Scientist: This site mixes exposed hydrocarbon with hydroxyls and charges, so a binder has to cover greasy patches without stranding polar groups away from water. The target is a SiaC family regulatory phosphoprotein domain-containing protein from Verrucomicrobiota, and the binder is a nanobody.

Target sequence: MSPLEIPATDYTPHVFEDSKTGVIWFKGEAYPENASAYFQPIMEWMRSRIGEKQPLKLAFSLDYLNTSSTKALLDLLALLEAYHQQGGKVSVIWYYQSDLEVMKETGEELLHDFSLPRLLEPLGRLT

Starting nanobody: QVQLQESGGGLVQPGGSLRLSCAASGTDGGLFNMGWYRQAPGKERELVASISFLGSLKYAESVEGRFTISRDNVKNTLYLQMNSLKPEDTAMYYCRDLIFKSWGQGTQVTVSS

Predicted complex (target, then binder):
């Protein structure tokens, strides 16, 4: 299976699989004009991995989400929840800047409906 | 940014009913986690009811069985059906988007004989 690699743009995050850990990262900001089209190849990649019964470990380090990207992310989380309910191995880590309480609260609210294993983790300041 | 506008408040007698509406704009993805809050004079805002993205419902104990929250994603509108109203339900009612933390301006509900 080809590894996932989608470079960041000014409006979209870097989405990639770390080859050493197998963690799928979402880093940056997400406000593409067409969120459905942007997230579609990510969703297809996830469905393929699920079809092979592979573990899915996701890590989010997002600074901003617009409403359509929030919908796409919730659809992704619902897909992962369904896999988890079927006995699939799924985990999510939601990173947030320690001085951005709104992003911690966003992560809590997005994960509210789901039972999949999760961890919300503050990031330290970089000096 | 999500913008919210409440309507449907008014004066009603005890035992009466009202239906509140909250029209949302600035959302191209629809409504997700939403809530109704209320604030009586001299009190803090309190959660009345909430509905999650997947449809899970939560109600304050004081309104359970009498109030019903619902959502119409075709109209981008949140509703609160309030039945068997009591004087204690008198408050300003606010719609809230729980993900983006937006508030509406409020609609007044007054229950008095």
């Amino acid at each position: 299976m080809s590894p996932l690699e989608i470079p960041a743009t000014d409006y979209t995050p870097h989405v990639f699989e770390d080859s050493k850990t197998g963690v799928i990262w979402f880093k940056g900001e997400a406000y593409p004009e067409n969120a459905s089209a942007y997230f579609q190849p990510i969703m297809e990649w996830m469905r393929s991995r699920i079809g092979e019964k592979q573990p899915l470990k996701l890590a989010f380090s997002l600074d901003y989400l617009n409403t359509s990207s929030t919908k796409a992310l919730l659809d992704l989380l619902a897909l992962l929840e369904a896999y988890h309910q079927q006995g699939g191995k799924v985990s999510v880590i939601w990173y947030y800047q320690s001085d951005l309480e709104v992003m911690k609260e966003t992560g809590e609210e997005l994960l509210h409906d789901f039972s999949l294993p999760r961890l919300l983790e503050p990031l330290g300041r970089l000096t | 940014q999500v913008q919210l506008q409440e309507s449907g408040g008014g004066l009603v007698q005890p035992g009466g009913s009202l239906r509140l509406s909250c029209a949302a704009s600035g959302t191209d993805g629809g409504l997700f986690n939403m809530g109704w809050y209320r604030q009586a004079p001299g009190k803090e805002r309190e959660l009345v009811a909430s509905i999650s993205f997947l449809g899970s419902l939560k109600y304050a104990e004081s309104v359970e069985g009498r109030f019903t929250i619902s959502r119409d994603n075709v109209k981008n509108t949140l509703y609160l059906q309030m039945n068997s109203l009591k004087p204690e339900d008198t408050a300003m009612y606010y719609c809230r988007d729980l993900i983006f933390k937006s508030w509406g301006q409020g609609t007044q509900v007054t229950v008095s004989s």

Colleague: Every structure and binding outcome here is predicted, not measured. Numbering is sequential along each chain, with no antibody scheme. The nanobody's three binding loops, CDR1 to CDR3, meet two helical stretches of the target, around Thr67 to Asp75 and Val102 to His112, plus adjoining loop residues. Each round is compared with the reference, the best design so far.

Scientist: Do F53P and S56I together weaken the hold on the target?

Colleague: Yes, the predicted hold is far weaker. In CDR2, Phe53 lies against the target's Lys71 and Leu74 and hydrogen-bonds through its backbone to Asp113, which Ser56 only grazes. The variant has no reliable placement. Proline removes both the aromatic ring and the backbone NH, a plausible cause, though Ile56 may contribute.

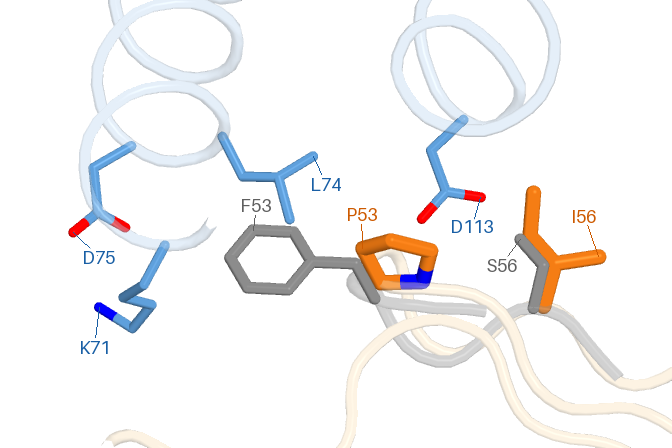
F53P and S56I overlaid on the earlier pose near Lys71, Leu74 and Asp113, with old side chains gray, new ones orange and target residues blue. Throughout, dashed lines are the polar contacts of just the one model drawn; the text follows the consensus of the predictions, so the two can differ.

Scientist: True or false: S56N with L98P changes binding very little.

Colleague: False; predicted binding deteriorates. Leu98 in CDR3 rests on the target's Glu109, while Ser56 has just its slight touch on Asp113. No dependable pose emerges. Proline might distort CDR3, but the two substitutions cannot be separated.

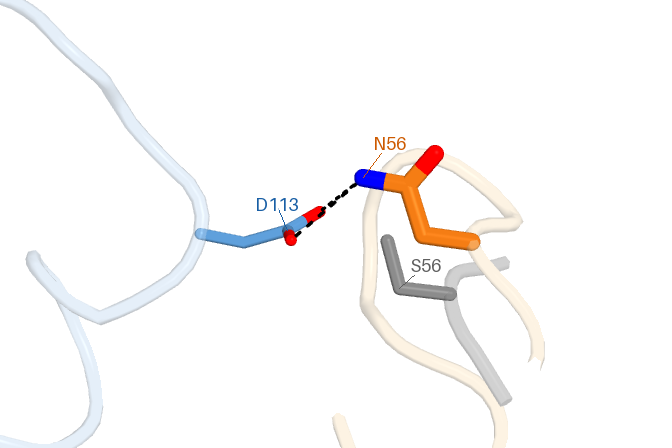
S56N beside the target's Asp113.

Scientist: Is G29T with I99P favourable or unfavourable?

Colleague: Unfavourable, by prediction. Gly29 in CDR1 skims the target's Thr67, Ser68 and Lys71, and Ile99 in CDR3 spans both helices, touching Thr70, Glu109 and Leu110. The variant's position is uncertain. Either crowding at 29 or loss of that hydrophobic bridge could be responsible.

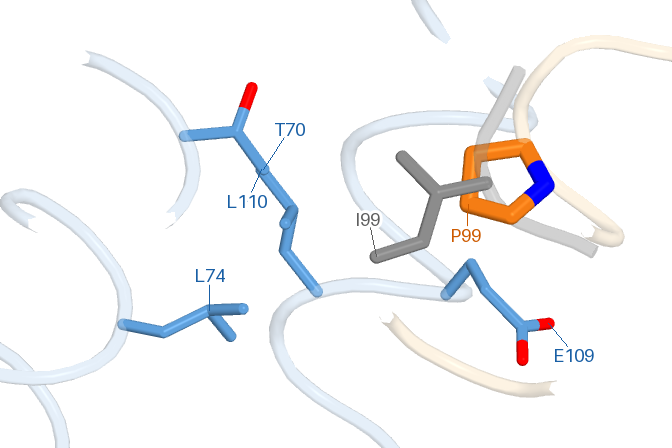
I99P overlaid on the earlier pose, among Thr70, Leu74, Glu109 and Leu110.

Scientist: F100Y: good idea or bad idea for binding?

Colleague: Bad idea; modelled binding drops. Phe100 in CDR3 covers the target's Thr67 and Thr70. Tyrosine adds only a hydroxyl, yet the complex no longer settles convincingly. Perhaps that group finds no room or partner here.

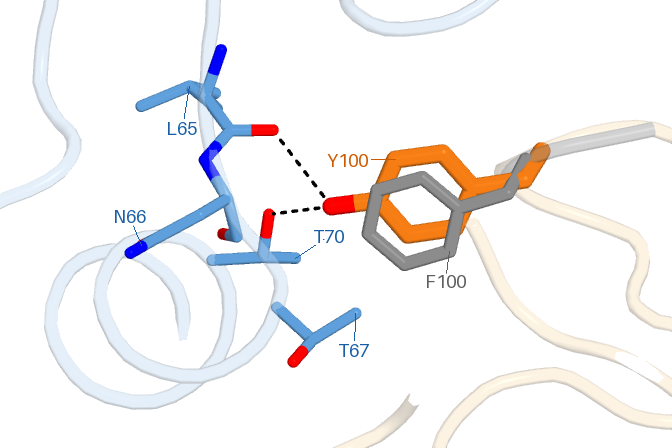
F100Y near Leu65, Asn66, Thr67 and Thr70.

Scientist: Does S52R with F53Y favour binding or disfavour it?

Colleague: It favours predicted binding, and the pair becomes the reference. In CDR2, Ser52 hydrogen-bonds to the target's Asp113. Arg52 instead forms a salt bridge with Glu109, hydrogen-bonds to His112 and leans on His112 and Asp113. Tyr53 keeps the old ring's contact with Leu74 and adds packing and a hydrogen bond at Asp75, although the binder's Leu54 loses its contacts with Asp113. Both new side chains suit acidic partners, so either or both may explain the gain.

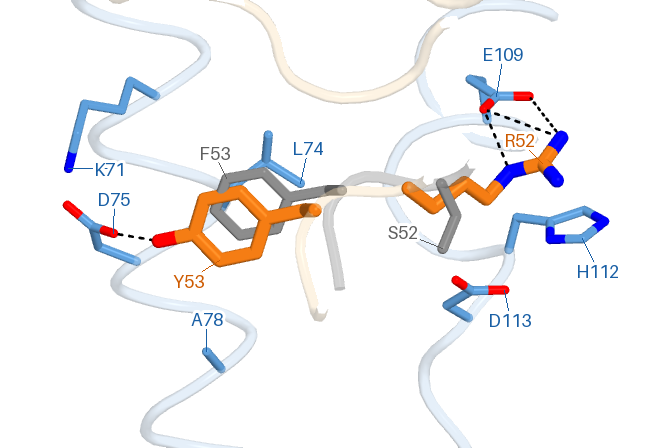
S52R and F53Y with Leu74, Asp75, Glu109, His112 and Asp113.

Scientist: Claim: a variant with F100K and K101L binds about as well as the reference. True or false?

Colleague: False; it is predicted to bind worse. Lys100 exchanges the ring's packing on the target's Thr67 and Thr70 for a hydrogen bond to the Leu65 backbone. Next along CDR3, Leu101 rests on Glu105, which Lys101 only brushes. Those new contacts evidently do not secure a better interface.

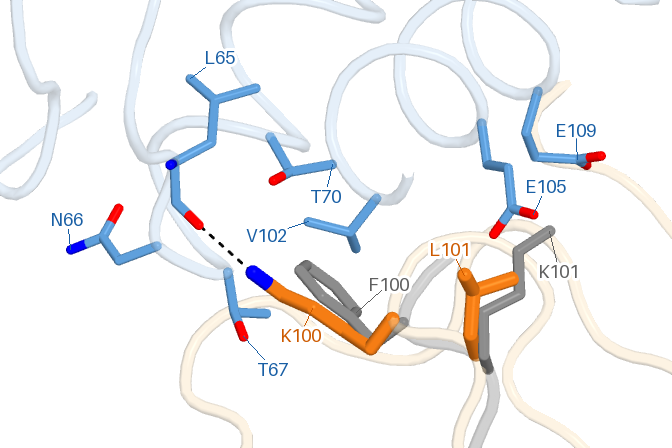
F100K and K101L near Leu65, Thr67, Thr70 and Glu105.

Scientist: Does D28H loosen the binder's grip?

Colleague: Yes, the computed grip is much looser. Asp28 in CDR1 hydrogen-bonds to the target's Thr67 through both side chain and backbone, and to the backbone of Ser68. With histidine there is no trustworthy pose. A compact carboxylate suits hydroxyl and backbone NH donors, and a bulkier, mostly neutral ring probably cannot reproduce that arrangement.

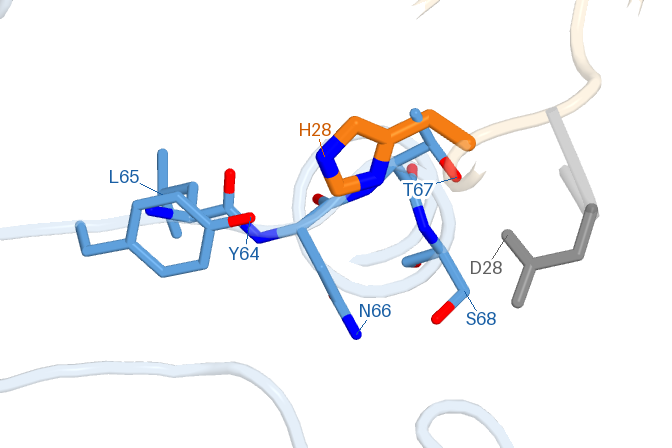
D28H overlaid on the earlier pose beside Asn66, Thr67 and Ser68.

Scientist: True or false: T27Y makes little difference to binding.

Colleague: False; predicted binding improves, so Tyr27 joins the reference. Both threonine and tyrosine make only glancing contact with the target's Thr67. However, the binder's Gly26 gains a backbone hydrogen bond to Thr67, and Phe32 now packs against it too. The benefit may be indirect, through a shift in CDR1.

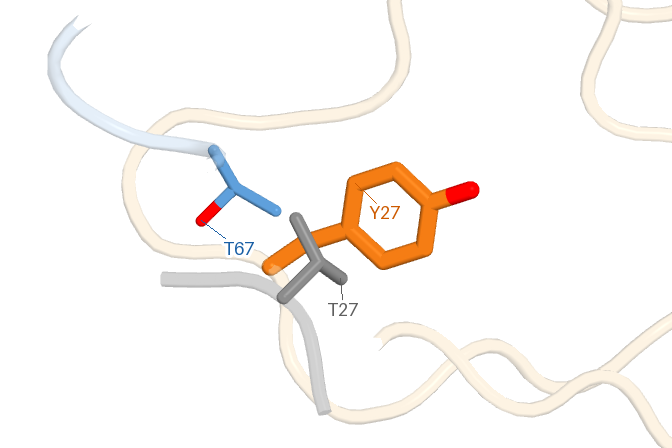
T27Y beside the target's Thr67.

Scientist: Is Y53T with I99V favourable or unfavourable?

Colleague: Strongly unfavourable in the model, with no credible placement. Tyr53 covers the target's Lys71 and Leu74 and bonds to Asp75, while Ile99 contacts Thr70, Glu109 and Leu110. Both replacements are smaller and may leave gaps, but neither can be singled out.

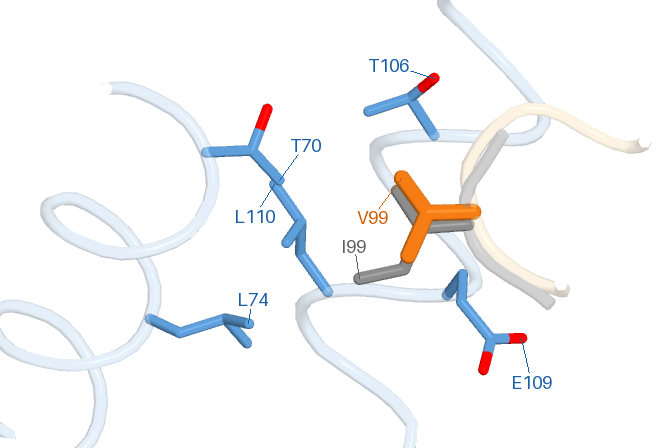
I99V among Thr70, Leu74, Thr106, Glu109 and Leu110.

Scientist: Y53H alone, then: good idea or bad?

Colleague: Bad; expected binding drops sharply. Yet His53, like tyrosine, packs against the target's Lys71 and Leu74 and hydrogen-bonds to Asp75. Elsewhere the binder's Leu54 gains contact with Ala78, and its Asn33 loses a hydrogen bond to the Glu109 backbone. These changes hardly explain so large a fall, though a smaller, more polar ring may cover Leu74 less well.

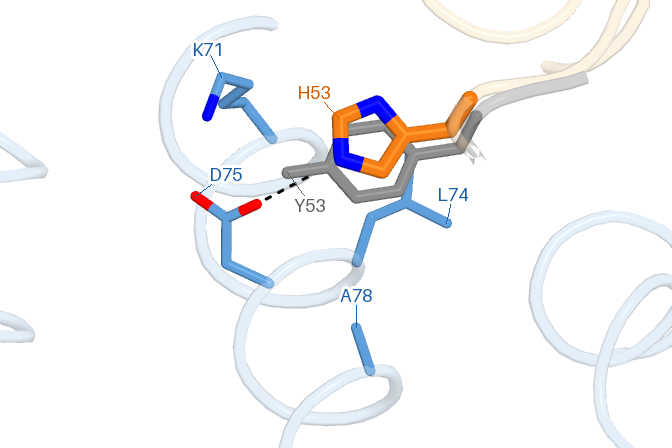
Y53H with Lys71, Leu74, Asp75 and Ala78.

Scientist: Does F32L favour or disfavour binding?

Colleague: It favours it in the prediction, and is carried forward. Leu32 in CDR1 keeps phenylalanine's contacts with the target's Thr70, Lys71 and Leu74 but releases Thr67. The binder's Tyr27 now packs on Thr67 and Asp28 regains hydrogen bonds to it, while Gly26 and Asn33 each lose a bond. Leucine may cover the hydrophobic patch while leaving its neighbours more room.

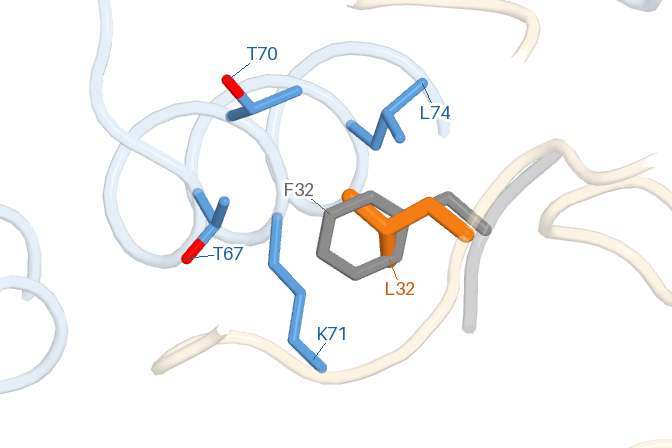
F32L with Thr67, Thr70, Lys71 and Leu74.

Scientist: Claim: R52Q and the reference bind about equally. True or false?

Colleague: False; the variant is predicted to bind far worse. Gln52 retains contact with the target's Asp113 but loses arginine's salt bridge to Glu109 and its packing on His112. A polar side chain apparently needs charge and reach here as well.

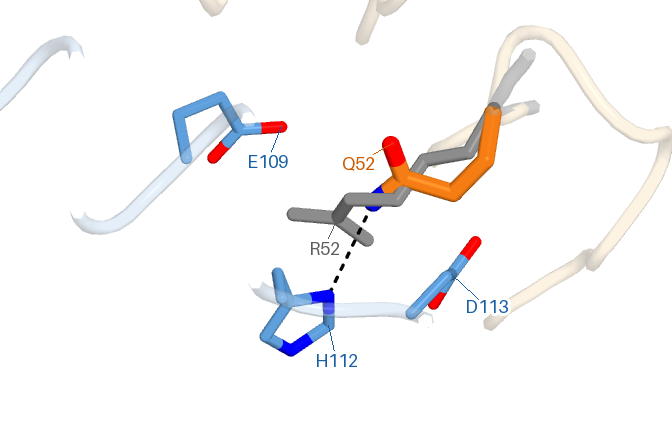
R52Q near Glu109, His112 and Asp113.

Scientist: Do L32M and R52S reduce the hold?

Colleague: Yes, greatly, according to the model. Met32 touches the same target residues as leucine. Ser52 hydrogen-bonds to Asp113 but gives up Glu109 and His112. The binder's Tyr53 gains a bond to Lys71, while Tyr27 and Gly29 lose contacts with Thr67. The previous round makes the missing arginine the likelier cause, without clearing methionine.

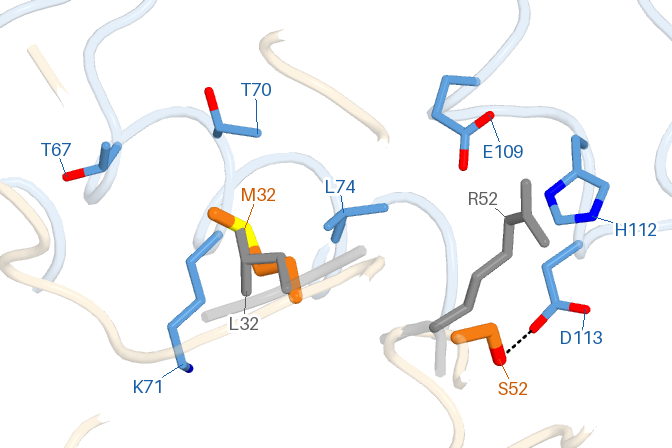
L32M and R52S with Thr70, Lys71, Leu74, Glu109, His112 and Asp113.

Scientist: True or false: L98V changes binding very little.

Colleague: True, as predicted, and the reference keeps Leu98. Valine rests on the target's Glu109 just as leucine does. The binder's Arg52 gains a salt bridge with Asp113 but stops packing on His112, and Tyr53 stops packing on Asp75. This CDR3 position seems to tolerate a shorter aliphatic group.

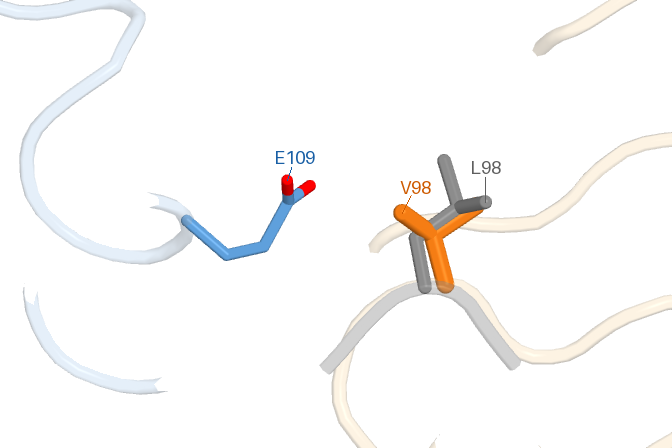
L98V against the target's Glu109.

Scientist: Is R52Y favourable or unfavourable?

Colleague: Very unfavourable for predicted binding. Tyr52 preserves packing on the target's His112 and Asp113, but cannot form the Glu109 salt bridge. The binder's Asn33, Tyr53 and Lys58 gain hydrogen bonds, while Tyr27 and Gly29 lose their hold on Thr67. Bulk seems a poor substitute for the positive charge.

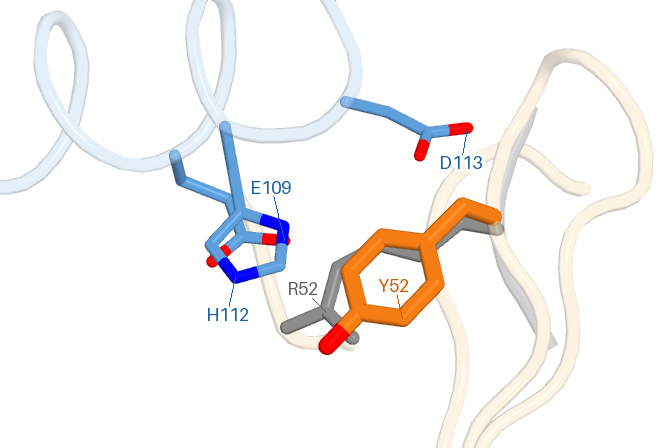
R52Y near Glu109, His112 and Asp113.

Scientist: And R52T: good idea or bad?

Colleague: Bad; computed binding drops, though less than with glutamine or tyrosine. Thr52 hydrogen-bonds to the target's Asp113 and packs against it, abandoning Glu109 and His112. The binder's Phe100 picks up Asn66, and Gly29 loses its bond to Thr67. The missing salt bridge again fits, but why the loss is milder is unclear.

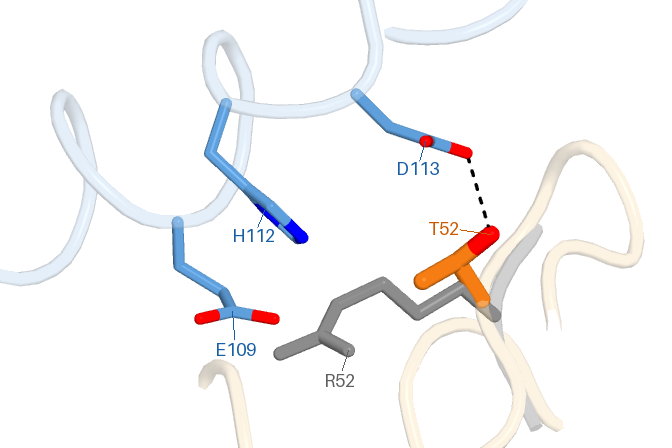
R52T near Glu109, His112 and Asp113.

Scientist: Does Y53E favour binding or disfavour it?

Colleague: It strongly disfavours modelled binding, leaving no well-defined pose. Tyr53 lies across the target's Lys71, Leu74 and Asp75 and hydrogen-bonds to the last. Glutamate could in principle pair with Lys71, but it removes the ring and probably puts a negative charge beside Asp75.

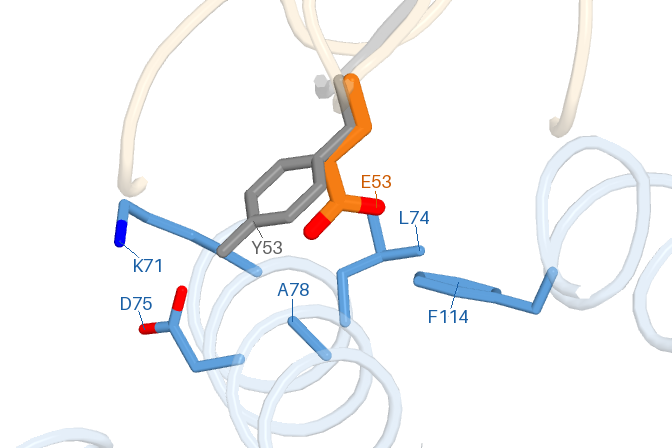
Y53E overlaid on the earlier pose near Lys71, Leu74 and Asp75.

Scientist: Claim: F100N with K101G binds about as well as the reference. True or false?

Colleague: False; it is predicted to bind better, and becomes the reference. Asn100 gives up the ring's packing on the target's Thr67 and Thr70 and only skims Val102 and Thr106. Gly101 has no consistent contact, where lysine grazes Glu105. Direct contacts do not explain the gain. Smaller residues might let CDR3 settle more easily, but neither substitution is tested alone.

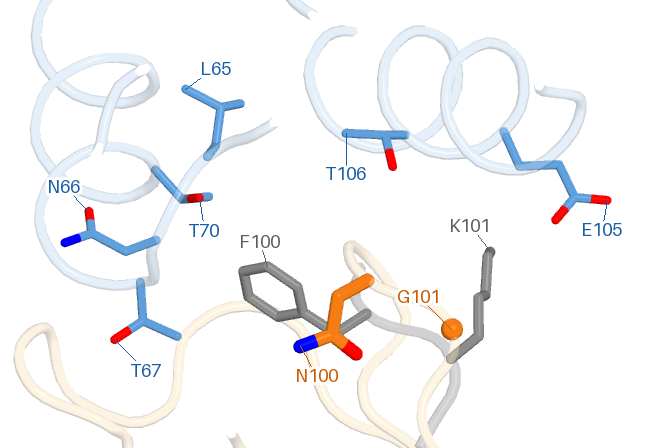
F100N and K101G near Thr67, Thr70, Glu105 and Thr106.

Scientist: Which design comes out best overall?

Colleague: That one, carrying T27Y, F32L, S52R, F53Y, F100N and K101G. It has a confidently modelled interface and far better predicted binding than the start.

Final nanobody: QVQLQESGGGLVQPGGSLRLSCAASGYDGGLLNMGWYRQAPGKERELVASIRYLGSLKYAESVEGRFTISRDNVKNTLYLQMNSLKPEDTAMYYCRDLINGSWGQGTQVTVSS

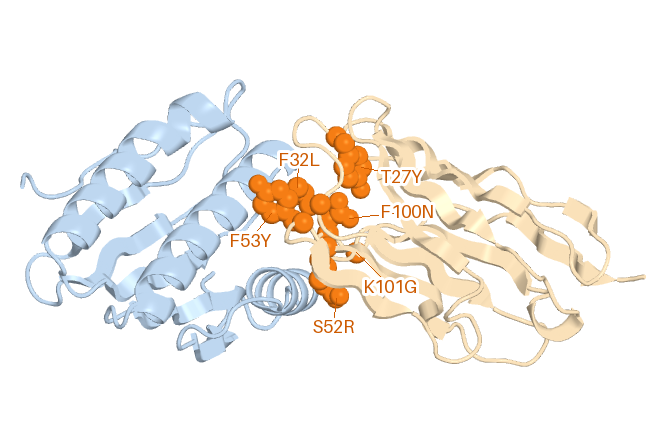
The final complex, with the target pale blue, the binder pale orange and side chains that differ from the start as orange spheres.

Scientist: So what does this target want from a binder?

Colleague: The predictions favour a hydrophobic centre flanked by specific polar contacts. In the centre, the binder's Leu32 covers the target's Thr70, Lys71 and Leu74, and Ile99 bridges Thr70 to Glu109 and Leu110. On one flank, the small, acidic Asp28 hydrogen-bonds to the target's Asn66, Thr67 and Ser68, with Tyr27 and Gly29 also holding Thr67. On the other, the binder needs a long positive side chain, Arg52, to pair with Glu109, and a large ring with a hydrogen-bond donor, Tyr53, to cover Leu74 and reach Asp75. Position 98 accepts leucine or valine, and the small Asn100 and Gly101 are favoured as a pair.

The predictions argue against histidine at 28, neutral replacements for Arg52, a smaller or acidic residue at 53, and tyrosine at 100. Prolines in CDR2 and CDR3 also look risky, although each comes with a second substitution.